# Nanobody design against a bacterial Fic family protein

Target, a bacterial Fic family protein: MGLVTTGDFVLNKATSDRLHAIVRRYEGREPGKFRGEETIARNPDVSHGRYPPPETEPGGDSLRALHAEGVAWLTEEITDVTEQALAYFLFAALQQFYFDGNKRTGRAMMNGHLMMHGIDGISVPVARRQEFDSEMAHFYLERDATRMLAFLLSCHPQNAGY

Starting nanobody (VHH), numbered sequentially along the chain: QVQLQESGGGLVQAGGSLRLSCAASGSLSSNTLVGWYRQAPGKQRELVAVISQSFSASADSVKGRFTISRDNAKNTVYLQMDSLRPEDTAVYYCNAFDSSYDDPDYWGQGTQVTVSS

Computed backbone of the complex, before any changes:
Amino acid sequence: MGLVTTGDFVLNKATSDRLHAIVRRYEGREPGKFRGEETIARNPDVSHGRYPPPETEPGGDSLRALHAEGVAWLTEEITDVTEQALAYFLFAALQQFYFDGNKRTGRAMMNGHLMMHGIDGISVPVARRQEFDSEMAHFYLERDATRMLAFLLSCHPQNAGY
Amino acid sequence: QVQLQESGGGLVQAGGSLRLSCAASGSLSSNTLVGWYRQAPGKQRELVAVISQSFSASADSVKGRFTISRDNAKNTVYLQMDSLRPEDTAVYYCNAFDSSYDDPDYWGQGTQVTVSS
Repeated sequence: MGLVTTGDFVLNKATSDRLHAIVRRYEGREPGKFRGEETIARNPDVSHGRYPPPETEPGGDSLRALHAEGVAWLTEEITDVTEQALAYFLFAALQQFYFDGNKRTGRAMMNGHLMMHGIDGISVPVARRQEFDSEMAHFYLERDATRMLAFLLSCHPQNAGY
Repeated sequence: QVQLQESGGGLVQAGGSLRLSCAASGSLSSNTLVGWYRQAPGKQRELVAVISQSFSASADSVKGRFTISRDNAKNTVYLQMDSLRPEDTAVYYCNAFDSSYDDPDYWGQGTQVTVSS
């Protein structure tokens, strides 16, 4: 909240890292760091010996490049700010830049982008939760954002019948 | 916190079948989805099937060959893999979706599936 209040929110890695560090401050693995940015976290037995980290290159260059290229594409090729914000959330959820907290950080980034442009945040009503789960599953299974974007847009206060 | 354990992998000839098991340490909530993922060498981990209390689905790449199912009495989710192909060779993982907030923090060791020609 402080980043939006002070006008400091920018859709970039630095903001994402700060938000991730806040949401995972006491519980997360490598708060504020993309997978691979610290060289100590390659042990497959980390925590309970059962968690293989998602693969990345040491140093995190690939994920940093992917994030920068993705954000550039989203902001250059998508005109509508609401669609930019939604696309960022799905992009962050799919790529899993962090070891954990990717959806929470992505959601915070999405809503920060909306709010800095004077747009109400998007949330999914409890009554539509099973629909969200089904659409999110489709997005992950097919790598196709079309249905999920339409669903999230239908949840925007301006479009919802609630 | 529910923990998930994969098993059932192995070496199988093309055209063969395997059934993978994903055993949960406790009851899964009605909001929890369980997914089977695979990761082939040099590729990103991908979701291949998902199941919840109310639906199941498989990726188009395995449609008609892989079937996800669950046995509530055993708190176990299965992936039945039929008509296996060499391109199905991967480490297979199961994990739970928490669609409310965060991705799962933990992944198991996975179970290796190797399909020979």

All structures and rankings here come from computed predictions of the interface, and none has been tested by experiment.

## Design 1: Phe97→Tyr

Phe97→Tyr, which added a hydroxyl to an aromatic ring in the binder's CDR3, ranked about level with the starting sequence. Neither had a reliable predicted position on the target, so no contacts could be compared. The starting sequence remained the working design.

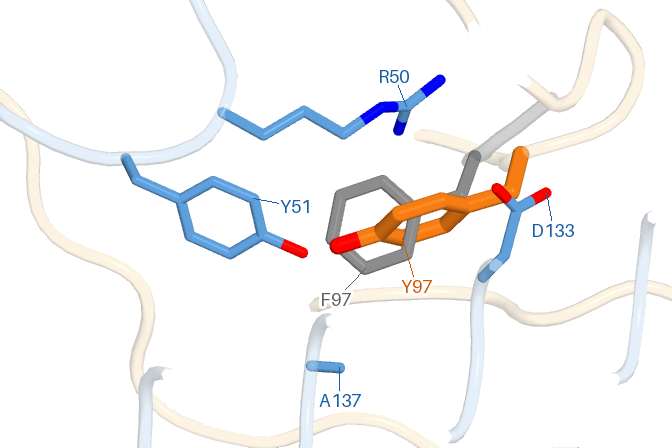
Phe97→Tyr with target Arg50, Tyr51, Asp133 and Ala137, the old binder overlaid on the new pose (old side chain gray, new one orange, target residues blue). Only one of the repeated predictions is pictured each time, with dashes for its possible hydrogen bonds; some don't hold up in repeat predictions, and the text doesn't count them.

## Design 2: Ser52→Leu

Replacing a small polar CDR2 residue with a larger hydrophobic one, Ser52→Leu, ranked lower. The binder's placement was still uncertain, leaving no structural explanation, and Ser52 was kept.

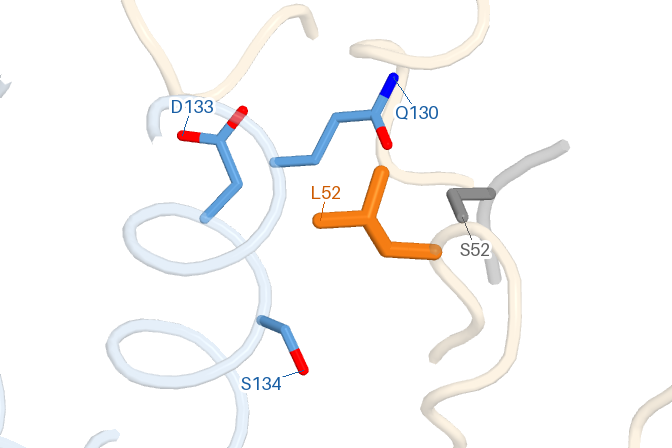
Ser52→Leu with target Gln130, Asp133 and Ser134.

## Design 3: Asp103→Ser

Asp103→Ser removed a negative charge from CDR3 and ranked below the working design. Without a dependable pose, the loss could not be traced to any target residue. Asp103 stayed.

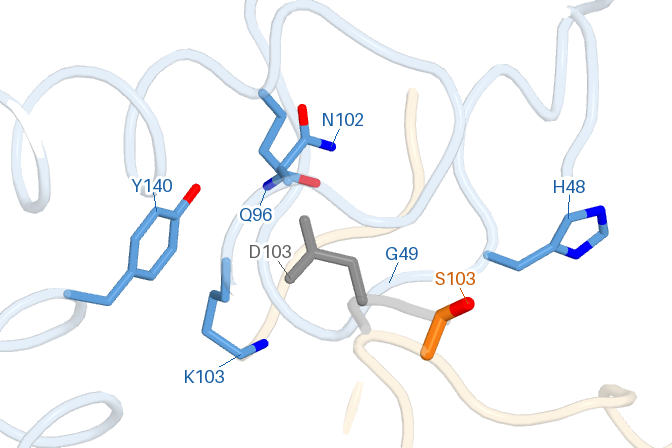
Asp103→Ser with target His48, Gln96, Asn102 and Lys103.

## Design 4: Ser58→Tyr/Ser99→Pro

The pair Ser58→Tyr/Ser99→Pro ranked lower and was dropped. It put a large ring in CDR2 and a backbone-restricting proline in CDR3, but the docking remained unresolved and neither substitution could be singled out.

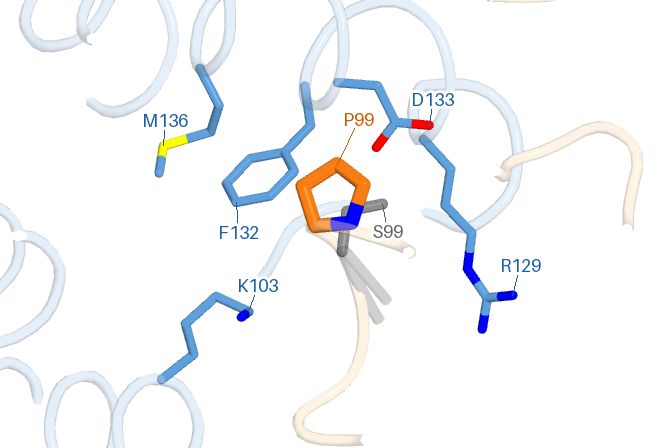
Ser99→Pro with target Lys103, Arg129, Phe132, Asp133 and Met136.

## Design 5: Phe55→Trp/Asp102→Asn

Phe55→Trp/Asp102→Asn also lowered the ranking. Enlarging a CDR2 ring while neutralizing a CDR3 carboxylate produced no trustworthy complex to interpret, and both original residues were retained.

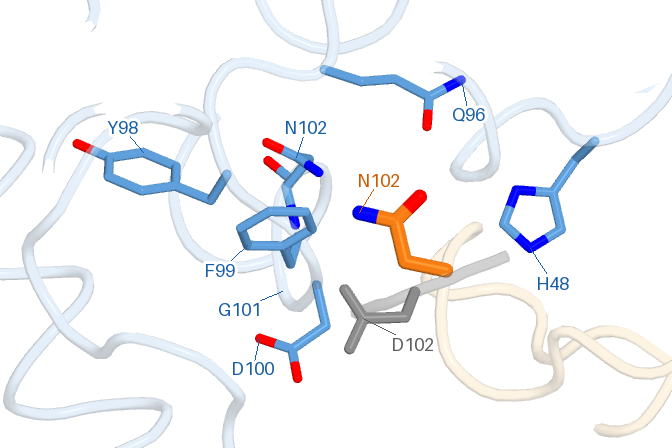
Asp102→Asn with target Gln96, Asp100, Gly101 and Asn102, the old binder overlaid on the new pose.

## Design 6: Ala59→Met/Ser99→Pro

With Ala59→Met/Ser99→Pro, the binder again ranked below the working design. Proline had now appeared in two discarded pairs, this time with a longer CDR2 side chain. That suggested a poor fit at position 99, although proline was never tested alone and neither pair docked convincingly.

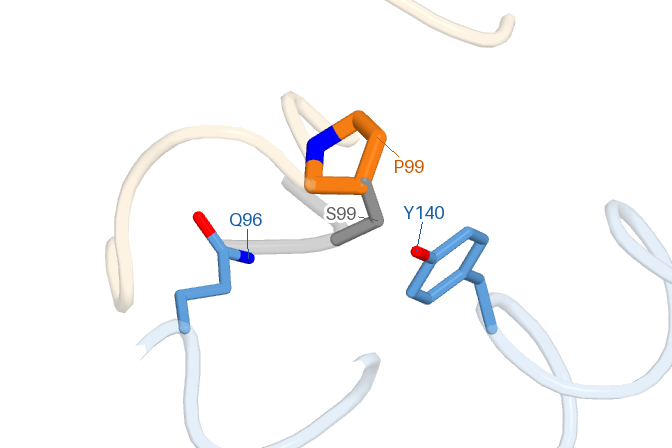
Ser99→Pro with target Gln96 and Tyr140, the old binder overlaid on the new pose.

## Design 7: Ala57→Leu

Ala57→Leu in CDR2 ranked higher and became the working design. Where the alanine version had no reliable placement, Leu57 lay against Ala137, His138 and Leu141 on a target helix. Leucine reaches farther than alanine and can bury more nonpolar surface, so it probably gave the binder a foothold on this largely hydrophobic patch.

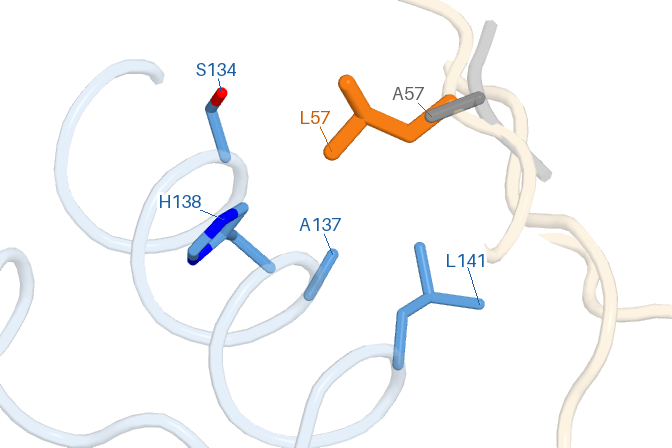
Ala57→Leu with target Ser134, Ala137, His138 and Leu141.

## Design 8: Ala59→Tyr

Two residues along in CDR2, Ala59→Tyr ranked far lower and was rejected. Ala59 had only grazed target Leu141 and Glu142, and with tyrosine the binder lost its defined pose. A plausible reading was that this edge of the interface could not accommodate a bulky ring.

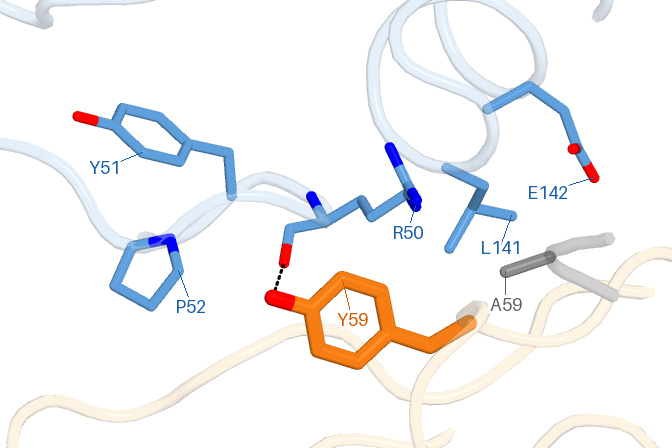
Ala59→Tyr with target Arg50, Tyr51, Leu141 and Glu142.

## Design 9: Ser99→Asp

Ser99→Asp left the ranking essentially unchanged. In the working design, Ser99 rested against target Asp133 and hydrogen-bonded to it. Asp99 made no lasting target contact, as might be expected of one carboxylate facing another.

The pose also shifted. Binder Tyr101 left target Arg104, and binder Asp103 exchanged a hydrogen bond with target Asn102 for one with Gln96. The rearrangement may have offset the loss, but brought no advantage, so Ser99 was kept.

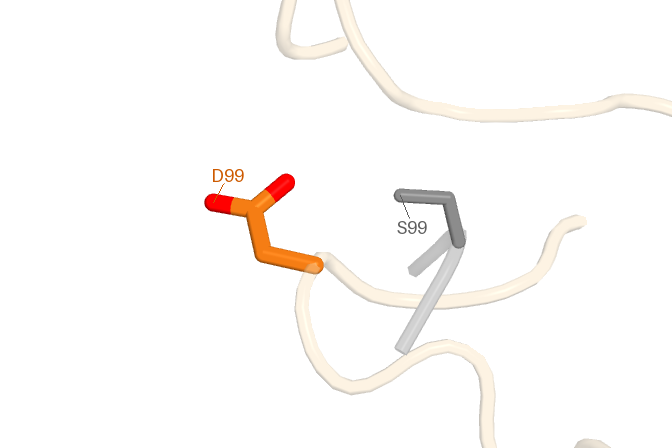
Ser99→Asp, with the old binder overlaid on the new pose and no target residue near enough to draw.

## Design 10: Ser99→Gln

At the same position, Ser99→Gln ranked lower and was not adopted. The serine's hydrogen bond to target Asp133 gave way to an uncertain placement of the whole binder. Glutamine can also donate hydrogen bonds, but its longer side chain may have been a poor match for the space available.

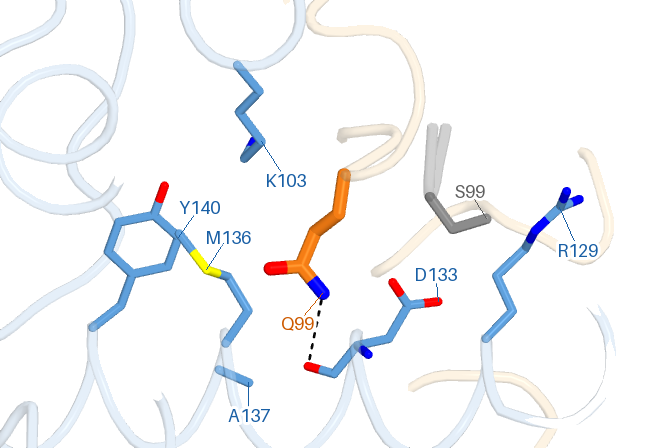
Ser99→Gln with target Lys103, Arg129, Asp133 and Met136.

## Design 11: Ser100→Phe

Ser100→Phe in CDR3 raised the ranking and was carried forward with Leu57. The serine had merely brushed target Lys103, Arg107 and Arg129. Phe100 nestled against Arg107, Val124, Arg129 and Phe132, and its backbone hydrogen-bonded to Arg107. The ring probably suited this site because valine and phenylalanine offer nonpolar surface, while arginine side chains can lie along an aromatic face.

The binder shifted as well. Its Asn31 met target Arg129, its Asp102 gained hydrogen bonds to the backbone of target Asn102 and Lys103, and its Asp105 was no longer close to the like-charged target Asp100. In exchange, binder Tyr101 lost contact with target Arg104, and binder Asp103 lost its hydrogen bond to target Asn102.

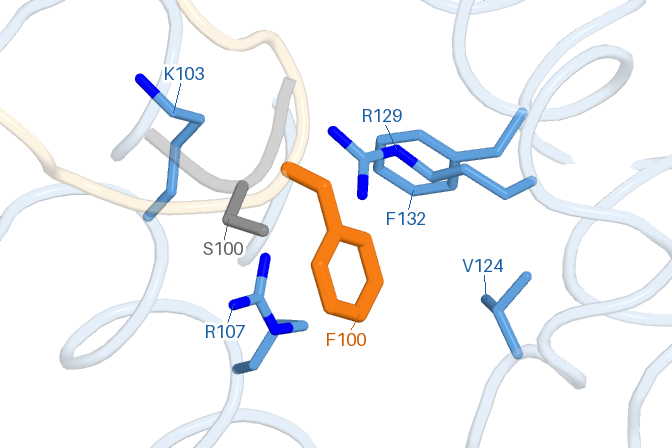
Ser100→Phe with target Lys103, Arg107, Val124, Arg129 and Phe132.

## Design 12: Ser58→Tyr/Tyr101→Asp

Ser58→Tyr/Tyr101→Asp ranked lower than the working design and was set aside. Tyr58, like the serine, only skimmed target Leu141 and Glu142. Position 101 gave up packing against target Arg129 for a salt bridge with Arg107.

Elsewhere, binder Asp102 gained a salt bridge with target Arg24, and binder Asp103 engaged target Gln96. However, Asp102 lost its contact with target Gly101 and its bond to the backbone of target Asn102, while binder Asn31 left Arg129. New salt bridges were thus no guarantee of a higher ranking, though the two substitutions could not be judged separately.

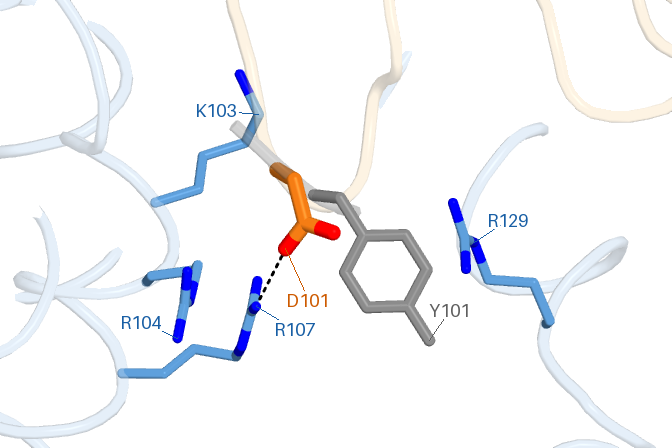
Tyr101→Asp with target Lys103, Arg104, Arg107 and Arg129.

## Design 13: Ser52→Leu/Asp105→Asn

The combination Ser52→Leu/Asp105→Asn ranked far lower and was discarded. Neither original residue had touched the target consistently, yet the predicted pose became unreliable, so direct contacts did not explain the result. Leu52 was the likelier cause, having already lowered the ranking alone in design 2.

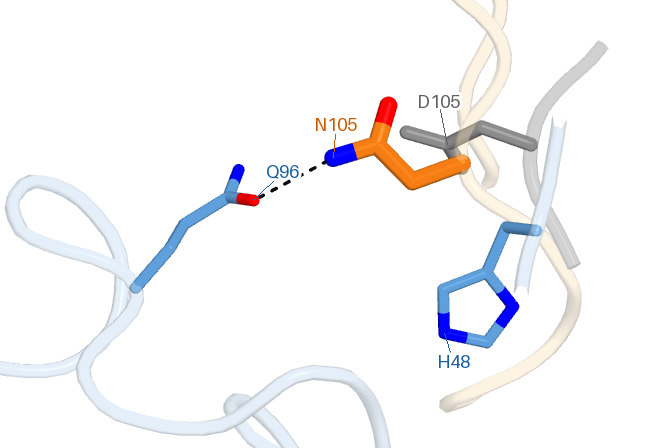
Asp105→Asn with target His48 and Gln96.

## Design 14: Tyr101→Asp/Asp105→Asn

Combined in CDR3, Tyr101→Asp/Asp105→Asn ranked higher and gave the new working design. Tyr101 had leaned on target Arg129, whereas Asp101 hydrogen-bonded through its backbone to target Lys103. Position 105 stayed out of regular contact.

The pair preserved the loop's net charge while moving a carboxylate toward a basic region of the target, which may have helped. Neither substitution could claim the gain alone. Both had appeared in lower-ranking pairs, which pointed to Tyr58 and Leu52 as possible liabilities in those designs.

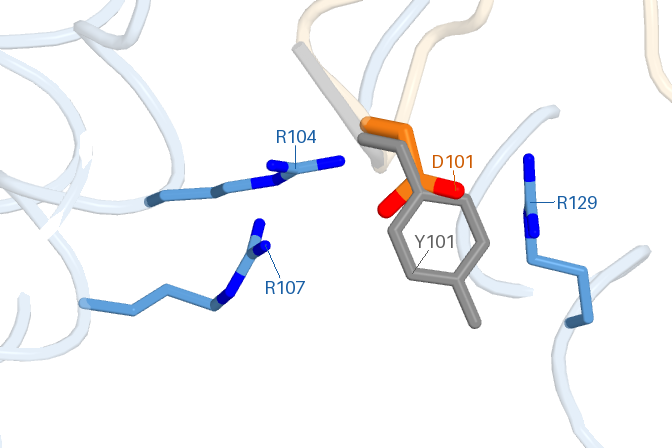
Tyr101→Asp with target Arg104, Arg107 and Arg129.

## Design 15: Phe100→Tyr

Phe100→Tyr made little difference to the ranking. Tyrosine preserved the backbone hydrogen bond to target Arg107 and the packing against Arg107, Val124, Arg129 and Phe132, although binder Asn31 lost contact with Arg129. The ring appeared to matter more than the added hydroxyl, and Phe100 was retained.

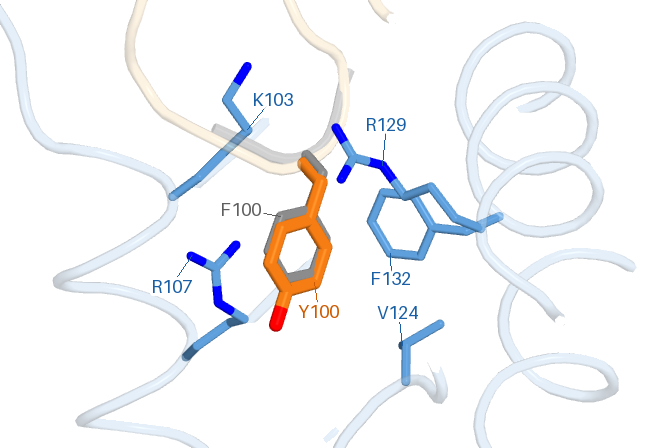
Phe100→Tyr with target Lys103, Arg107, Val124, Arg129 and Phe132.

## Design 16: Ser58→Tyr/Ala59→Met

Enlarging adjacent CDR2 residues with Ser58→Tyr/Ala59→Met produced a lower-ranking design, which was not kept. Both positions still made only glancing contact with target Leu141 and Glu142. Meanwhile, binder Val50 lost its packing against target Ala137 and Leu141, and binder Asn31 parted from target Arg129. The added bulk seemed to disturb existing contacts without supplying new ones.

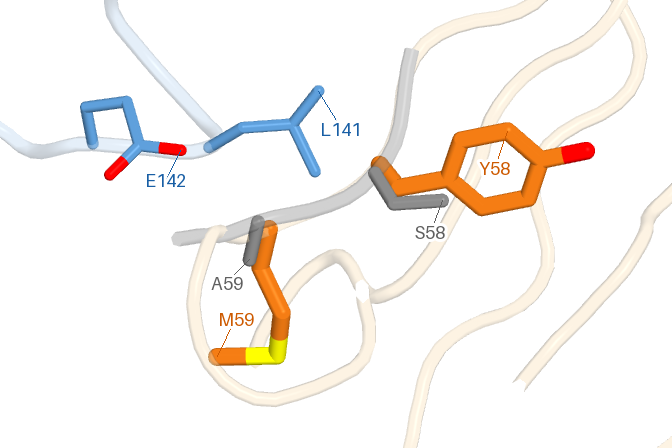
Ser58→Tyr/Ala59→Met with target Leu141 and Glu142.

## The resulting nanobody

The overall best was design 14, carrying Ala57→Leu/Ser100→Phe/Tyr101→Asp/Asp105→Asn. It ranked far higher than the starting sequence, and its interface was predicted with moderate confidence.

Final sequence: QVQLQESGGGLVQAGGSLRLSCAASGSLSSNTLVGWYRQAPGKQRELVAVISQSFSLSADSVKGRFTISRDNAKNTVYLQMDSLRPEDTAVYYCNAFDSFDDDPNYWGQGTQVTVSS

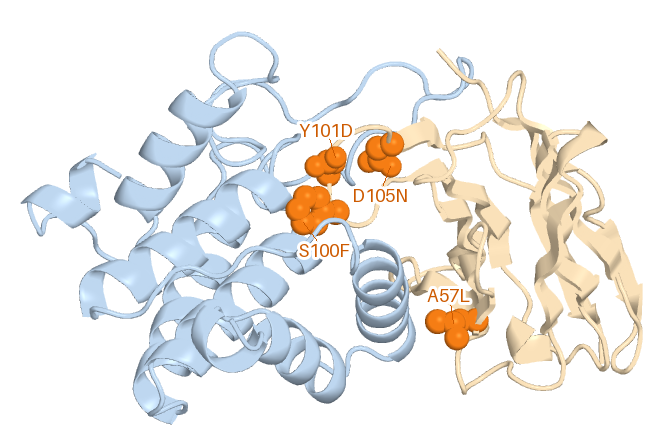
The final complex, with the target pale blue, the binder pale orange and the side chains that differ from the start as orange spheres.

## What the predictions favored

The predictions favored hydrophobic side chains along the target helix bearing Ala137 and Leu141. In the final model, binder Leu57 covered Leu141, supported by Val50 and framework Leu47, while Phe55 lay over target Asp133, Ser134 and Ala137. A second anchor was an aromatic ring at binder position 100, either phenylalanine or tyrosine, among target Arg107, Val124, Arg129 and Phe132. Beside it, the small Ser99 hydrogen-bonded to target Asp133, and none of its replacements ranked higher.

Acidic CDR3 residues complemented the target's basic surface. Binder Asp98, Asp102 and Asp103 formed modelled salt bridges with target Arg129, Arg104 and Arg24, respectively. Binder Asp98 and Asp101 also hydrogen-bonded through their backbones to target Lys103, and Asp102 bonded to the target backbone from Asn102 to Arg104.

The predictions disfavored leucine at binder position 52, tyrosine at 59, glutamine at 99 and serine at 103. Tyr58, Met59, Pro99, Trp55 and binder Asn102 occurred only in lower-ranking pairs, so the evidence against each was weaker. Overall, larger side chains were favored where they found target surface to pack against, at 57 and 100, while the neighboring positions 58, 59 and 99 were best left small.